Interviewer: What surface of the target does this binder cover?

Designer: A mostly helical face, edged by loops and a strand, on a Kordiimonadales protein containing a calcium/calmodulin-dependent protein kinase II association domain. Every structure and outcome here is computed, with nothing measured in a lab.

Interviewer: The target sequence is: MSDRKQFDHAVLRCLTNCWIKGRNPDEEQPVSVQKMQALYAEGTDALDVVHEYEGERFVCRNFEEYWTRRQNAIATYGECRASLIGDPTVDAAGDLAVTSFSYKKEFINEPGRSVTQHATVVWKRKDGEWRIVREHVTTE

The starting 75-residue minibinder is: SNEDDFGLTPEEKEATLKVFRKALKKLRKKIKKADIDPKTRKDALIIADAALRKDSVARLFGAIIVVKLVLGEPL

A model of the two together, with the target as the first chain:
């Protein structure tokens, strides 16, 4: 793997970790709404975030819709802690990349309740920054 | 061309490289001491070391952003 590819892969693995941590209520290392927003495409760039959970499909076309949906999900289902299962797969070519990964969500207020989710995330690099342009999450 | 230089003049690029390299070196020291998992630390160090070896404003900028996100620091 070329040095540039190794660099891009390390960046995308770090961003995947930030994506996972941003779903956790960790006050010692909080990811603010601004830091989560930094992962997603803005302005004229198209964004499509699709989550499938318990037979329902949630589609968000910008970060504001996604963040509102996430807060509603927390209010409805409770807070979770997410942890990666295995290592993310990273495929990068030029300014486009796809990460694929699985993670376990554990419900903090319901011991023993967990779900496994699978994410496919498409990233676009613009002006030195990778931003999510498409995200699809399914639940086992 | 200016795709890696954000449209900076050569003089502006040199000054920006100095500022970004200094900032990233400080962040690199923080990565080493941070309470983060070993795989993330390894990747963050790969990012910082690779960006510091390049004359690319865009790579240094992108590295600074990612490392700040890893450390939970203000952007």
């Amino acid at each position: 793997m070329s040095d540039r590819k190794q660099f891009d892969h390390a960046v995308l693995r770090c961003l995947t970790n930030c994506w996972i941590k941003g779903r956790n209520p960790d006050e010692e290392q909080p990811v603010s709404v601004q830091k989560m927003q930094a992962l997603y495409a803005e302005g004229t760039d198209a964004l499509d975030v699709v989550h499938e959970y318990e037979g329902e499909r949630f589609v968000c076309r910008n970060f504001e819709e996604y963040w509102t949906r996430r807060q509603n999900a927390i209010a409805t289902y409770g807070e979770c802690r997410a942890s990666l299962i295995g290592d993310p797969t990273v495929d990068a070519a030029g300014d486009l990349a796809v990460t694929s990964f699985s993670y376990k969500k554990e419900f903090i207020n319901e011991p023993g309740r967990s779900v496994t989710q699978h994410a496919t995330v498409v990233w676009k690099r613009k002006d030195g920054e990778w931003r999510i342009v498409r995200e699809h999450v399914t639940t086992e | 061309s200016n795709e890696d230089d954000f449209g900076l003049t050569p003089e502006e690029k040199e000054a920006t490289l100095k500022v970004f390299r200094k900032a990233l070196k400080k962040l690199r020291k923080k990565i080493k001491k941070a309470d983060i998992d070993p795989k993330t630390r390894k990747d963050a160090l790969i990012i910082a070391d690779a960006a510091l070896r390049k004359d690319s404003v865009a790579r240094l900028f992108g590295a600074i952003i990612v490392v700040k996100l890893v450390l939970g620091e203000p952007l």

Does p.Ile47Phe + p.Phe61Trp give the target a stronger partner than that design?

Designer: No, a much weaker one is predicted. Ile47, on binder helix 2, lies against target Phe7, Ala10, Val11 and Cys14, while Phe61, on helix 3, meets target Glu129. The mutant cannot be placed reliably. Crowding is plausible, but either swap could be responsible.

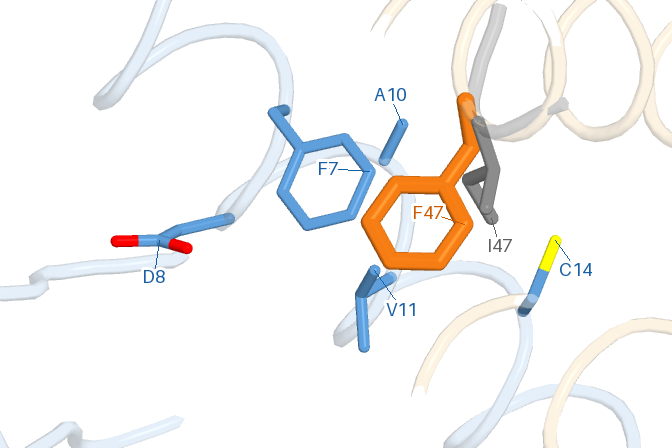
The p.Ile47Phe swap overlaid on the earlier pose, with the old side chain gray, the new orange, and target residues including Phe7, Val11 and Cys14 blue. In every panel, a dashed line is a polar contact in that particular model; the description keeps to bonds found in a majority of the models.

Interviewer: What happens to binding with p.Phe6Asn + p.Asp43Phe?

Designer: Predicted binding drops sharply. The binder's loop residue Phe6 touches target Asp127, and Asp43, on helix 2, forms a salt bridge with target Arg13. Phenylalanine cannot pair charges, which may matter, though the mutant's placement is too uncertain to tell.

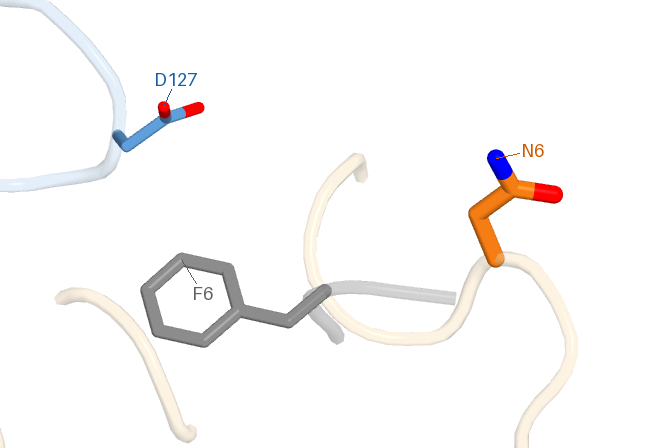
The p.Phe6Asn swap overlaid on the earlier pose, beside target Asp127.

Interviewer: Which way does binding move with p.Asp37Asn + p.Ala51Gln?

Designer: Steeply downward in the prediction, with no dependable arrangement. The binder's loop residue Asp37 only grazes target Asn17 and Lys21, and Ala51, on helix 2, hardly reaches target Phe7. Such light contacts don't explain the loss.

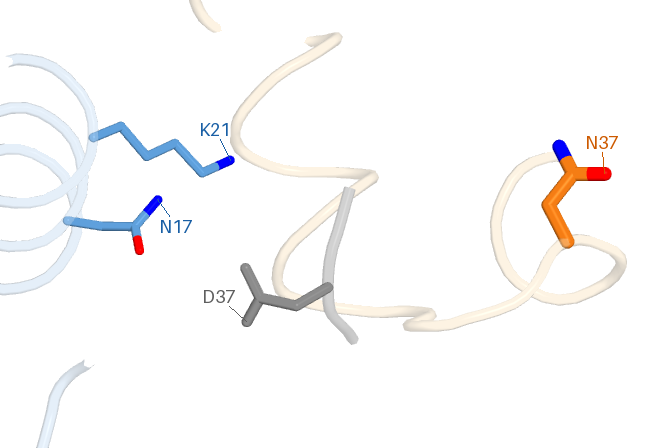
The p.Asp37Asn swap overlaid on the earlier pose, near target Asn17 and Lys21.

Interviewer: How does p.Arg59Met + p.Gly62Tyr bind compared with the running best?

Designer: Much more tightly, as modelled. Both sit on binder helix 3. Met59 keeps arginine's contact with target Phe7 while removing a positive charge near target Arg4. Where glycine just brushes target Gly128, Tyr62 covers Phe7, Val11, Gly128 and Glu129 and hydrogen-bonds to the Trp130 backbone. Binder Phe6 and Phe61 lose their packing. Less repulsion and a better-filled surface may both help, and the pair is carried forward.

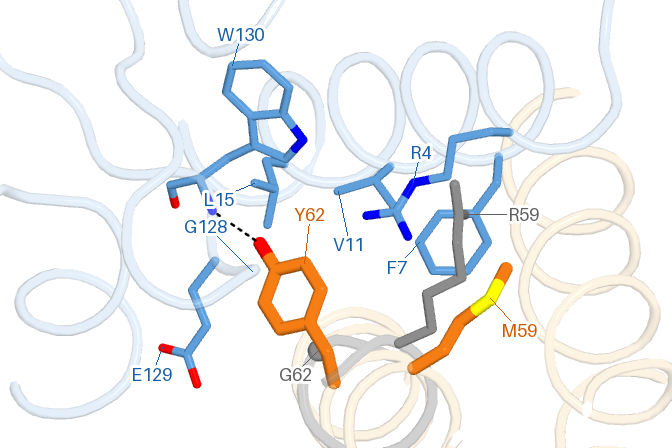
The p.Arg59Met + p.Gly62Tyr swaps among target Arg4, Phe7, Val11, Glu129 and Trp130.

Interviewer: If the binder carries p.Tyr62Ile + p.Leu69Met, does binding get stronger?

Designer: No, it is expected to weaken. Ile62 still meets target Phe7, Gly128 and Glu129, but loses Val11 and has no hydroxyl for the Trp130 bond. Further along helix 3, position 69 trades target Lys35 for Leu15, Cys18 and Leu39. The two effects can't be separated.

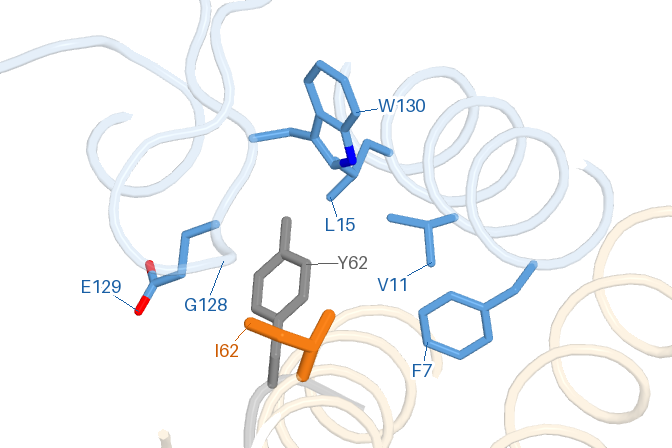
The p.Tyr62Ile swap with target Phe7, Val11, Glu129 and Trp130.

Interviewer: Is p.Glu73Ile an improvement or a regression?

Designer: Neither; predicted binding is on par. This binder loop glutamate skims target Lys35, and isoleucine finds no lasting contact, so little seems at stake. Glu73 stays.

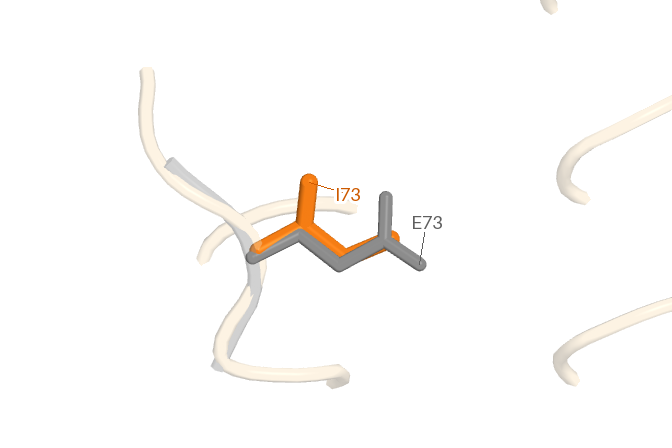
The p.Glu73Ile swap, with no target residue close enough to draw.

Interviewer: Does p.Val70Leu + p.Glu73Gln make a stronger partner?

Designer: No, a weaker one by prediction. Val70, on binder helix 3, rests on target Cys14, whereas leucine reaches Asn17 and Cys18. Binder Tyr62 also shifts its packing from target Phe7 to Trp130. Gln73 still only skims target Lys35, so I suspect the longer leucine, though it isn't tested alone.

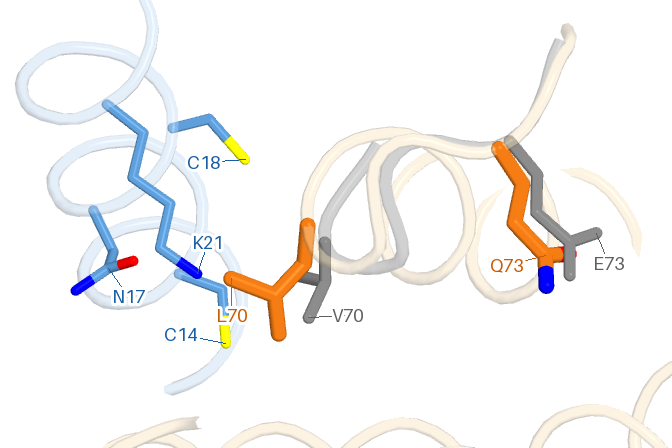
The p.Val70Leu + p.Glu73Gln swaps with target Cys14, Asn17, Cys18 and Lys21.

Interviewer: Suppose p.Leu69Ile goes in. What happens?

Designer: Computed binding falls a long way. Position 69 leaves target Lys35 for Cys18, and binder Gly72 loses its backbone hydrogen bond to that lysine, although Tyr62 gains packing on target Trp130. Isoleucine is leucine's size but branches nearer the backbone, so shape appears to matter here.

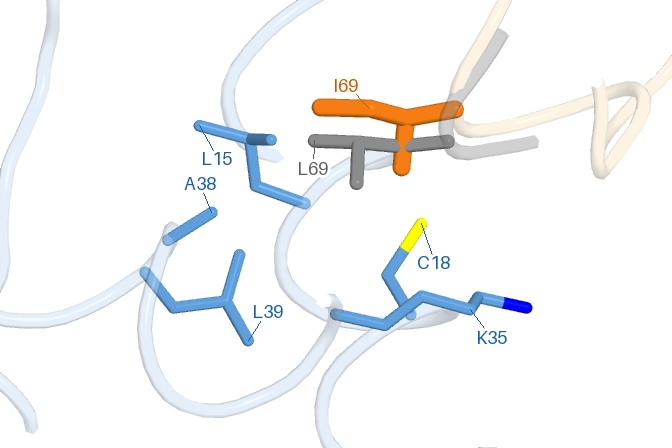
The p.Leu69Ile swap among target Leu15, Cys18, Lys35, Ala38 and Leu39.

Interviewer: What is the direction for p.Asp43Trp + p.Val70Met?

Designer: Downward: predicted binding deteriorates greatly, leaving no trustworthy pose. Tryptophan cannot replace the salt bridge to target Arg13, and methionine is longer than the valine against target Cys14. Either could upset the fit.

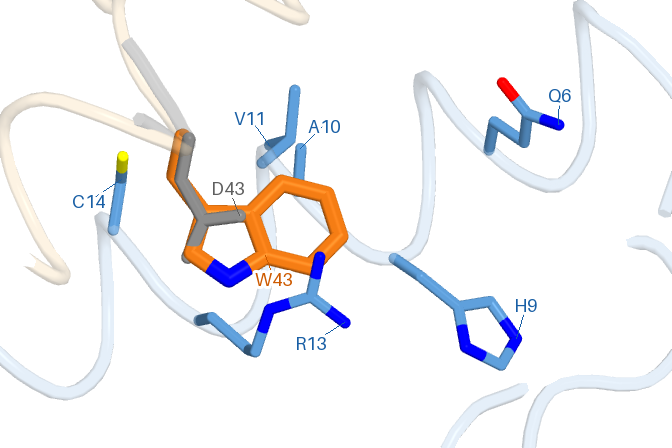
The p.Asp43Trp swap overlaid on the earlier pose, near target Ala10, Arg13 and Cys14.

Interviewer: How does p.Ile47Val compare with the running best?

Designer: It is modelled to bind more tightly, and becomes the running best. One carbon smaller, valine keeps target Phe7, Ala10 and Val11 but releases Cys14, which binder Val66 now contacts. The trim may let the helices settle more comfortably.

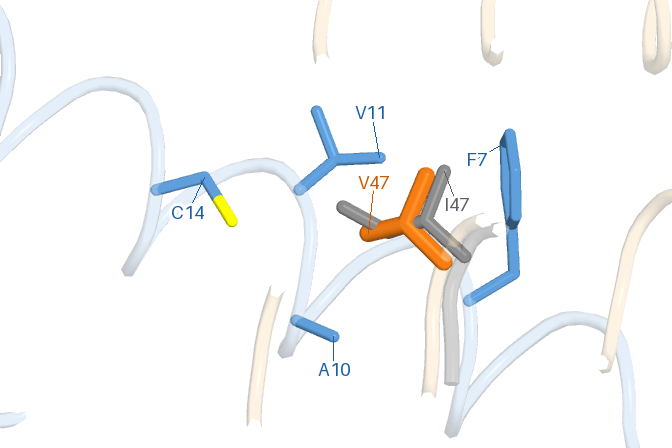
The p.Ile47Val swap facing target Phe7, Ala10, Val11 and Cys14.

Interviewer: Would p.Val47Ile + p.Tyr62Ala strengthen binding?

Designer: No, the prediction is that it weakens. Ile47 regains target Cys14, while Ala62 gives up packing on target Val11 and Glu129 and the bond to Trp130. Binder Phe6 and Phe61 recover packing, but Lys39, Ala50 and Val66 each lose some. Since this also undoes a favorable swap, alanine can't take all the blame.

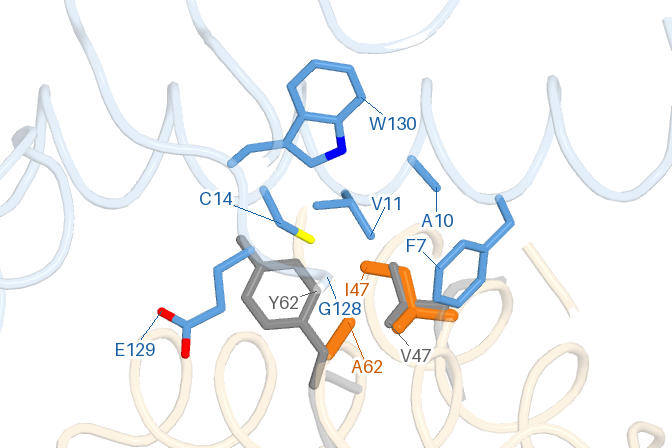
The p.Val47Ile + p.Tyr62Ala swaps with target Phe7, Val11, Cys14, Glu129 and Trp130.

Interviewer: Is p.Lys54Arg + p.Phe61Arg a step forward or back?

Designer: Forward, in predicted binding, and both swaps are kept. On binder helix 2, position 54 loses its salt bridge to target Asp3. Arg61 forms one with target Glu129, which phenylalanine scarcely reaches in the running best. That new charge pair is the likelier cause, but no mutant isolates it.

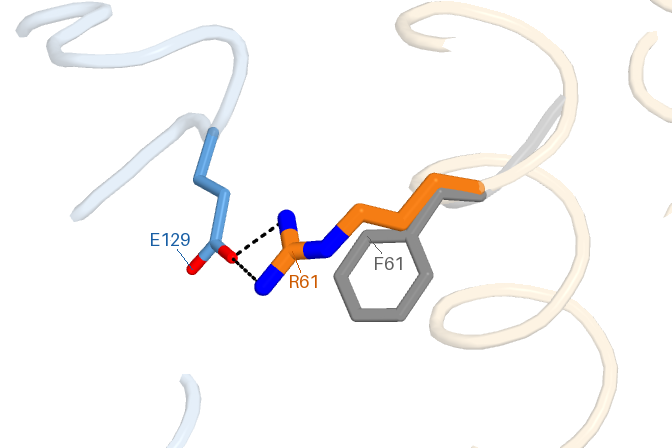
The p.Phe61Arg swap beside target Glu129.

Interviewer: Does the target get a stronger partner with p.Val47Ala?

Designer: No, an equivalent one, as computed. Alanine holds target Phe7 but loses Ala10 and Val11. Meanwhile binder Ala51, Arg53 and Tyr62 gain packing against target Phe7, Asp3 and Trp130, respectively, which may compensate. Val47 stays.

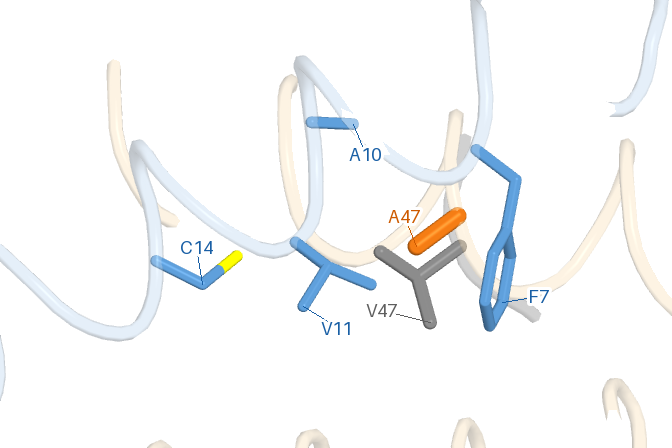
The p.Val47Ala swap facing target Phe7, Ala10, Val11 and Cys14.

Interviewer: What does p.Ile65Val do to binding?

Designer: Predicted binding stays put. Ile65, on binder helix 3, has only a glancing contact with target Glu129, and valine makes none that persists. The position seems peripheral, and the swap is not kept.

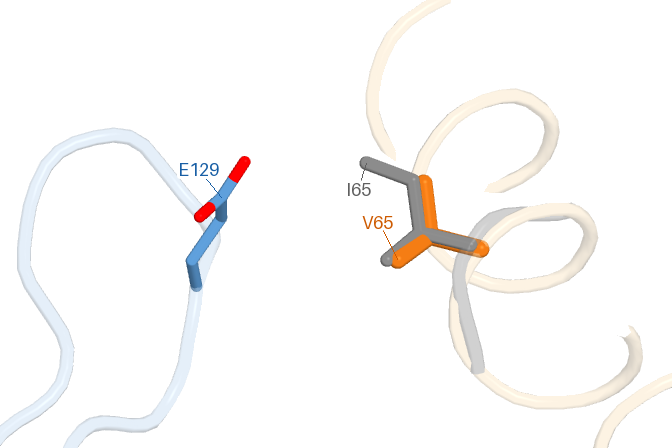
The p.Ile65Val swap near target Glu129.

Interviewer: In which direction, if any, does p.Val47Glu move it?

Designer: Far downward, by prediction, and the binder has no convincing placement. Valine sits against target Phe7, Ala10 and Val11. Burying a carboxylate in that nonpolar patch would probably strip away its water without offering a charge partner.

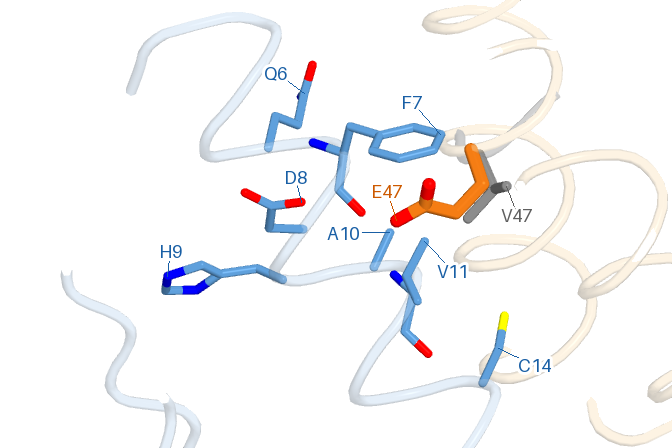
The p.Val47Glu swap overlaid on the earlier pose, near target Phe7, Ala10, Val11 and Cys14.

Interviewer: How does p.Met59Glu + p.Leu69Gln bind next to the running best?

Designer: More weakly, as modelled. Binder Met59 lies against target Arg4 and Phe7, while glutamate holds neither, despite being opposite in charge to the arginine. Binder Leu69 contacts target Lys35 and Ala38, with a backbone hydrogen bond to the lysine, while glutamine only brushes that area. Lost nonpolar packing at either position could explain it.

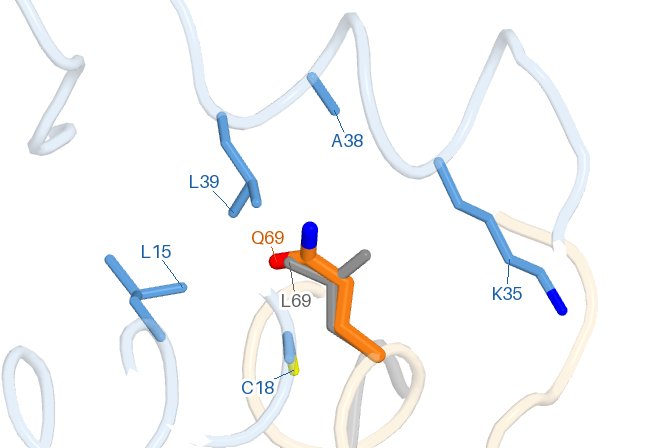
The p.Leu69Gln swap among target Leu15, Cys18, Lys35, Ala38 and Leu39.

Interviewer: Which design is best overall?

Designer: The one carrying p.Ile47Val + p.Lys54Arg + p.Arg59Met + p.Phe61Arg + p.Gly62Tyr. It is predicted to bind far better than the start, with a confidently modelled interface.

Its sequence is: SNEDDFGLTPEEKEATLKVFRKALKKLRKKIKKADIDPKTRKDALIVADAALRRDSVAMLRYAIIVVKLVLGEPL

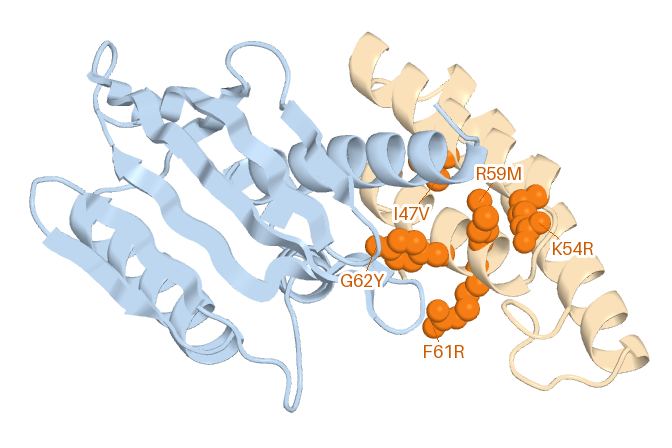
The whole final complex, with the target pale blue, the binder pale orange, and side chains that differ from the start as orange spheres.

Interviewer: So what does this target want from a binder?

Designer: The predictions favor two helices laying closely fitted nonpolar side chains over target Phe7, Ala10, Val11 and Cys14. On the binder, that means Ile46, Ala50, Met59, Val66, Val70 and a small residue at 47, where valine beats isoleucine and alanine matches valine. Tyr62 adds a broad ring and a hydrogen bond to the target's Trp130 backbone, while Leu69 fits against target Lys35 and Ala38.

Around that core, they favor complementary charges: binder Lys39, Asp43, Arg53 and Arg61 pair with target Asp87, Arg13, Asp3 and Glu129, respectively, and binder Thr40 hydrogen-bonds to target Asn17. Several of these roles rest on the modelled structure alone.

The clearest things to avoid in the binder are glutamate at 47 and isoleucine at 69. Less certainly, because the swaps come in pairs, the predictions also disfavor aromatic bulk at 43 or 47, longer side chains at 70, smaller replacements for Tyr62, and polar replacements for Met59 and Leu69.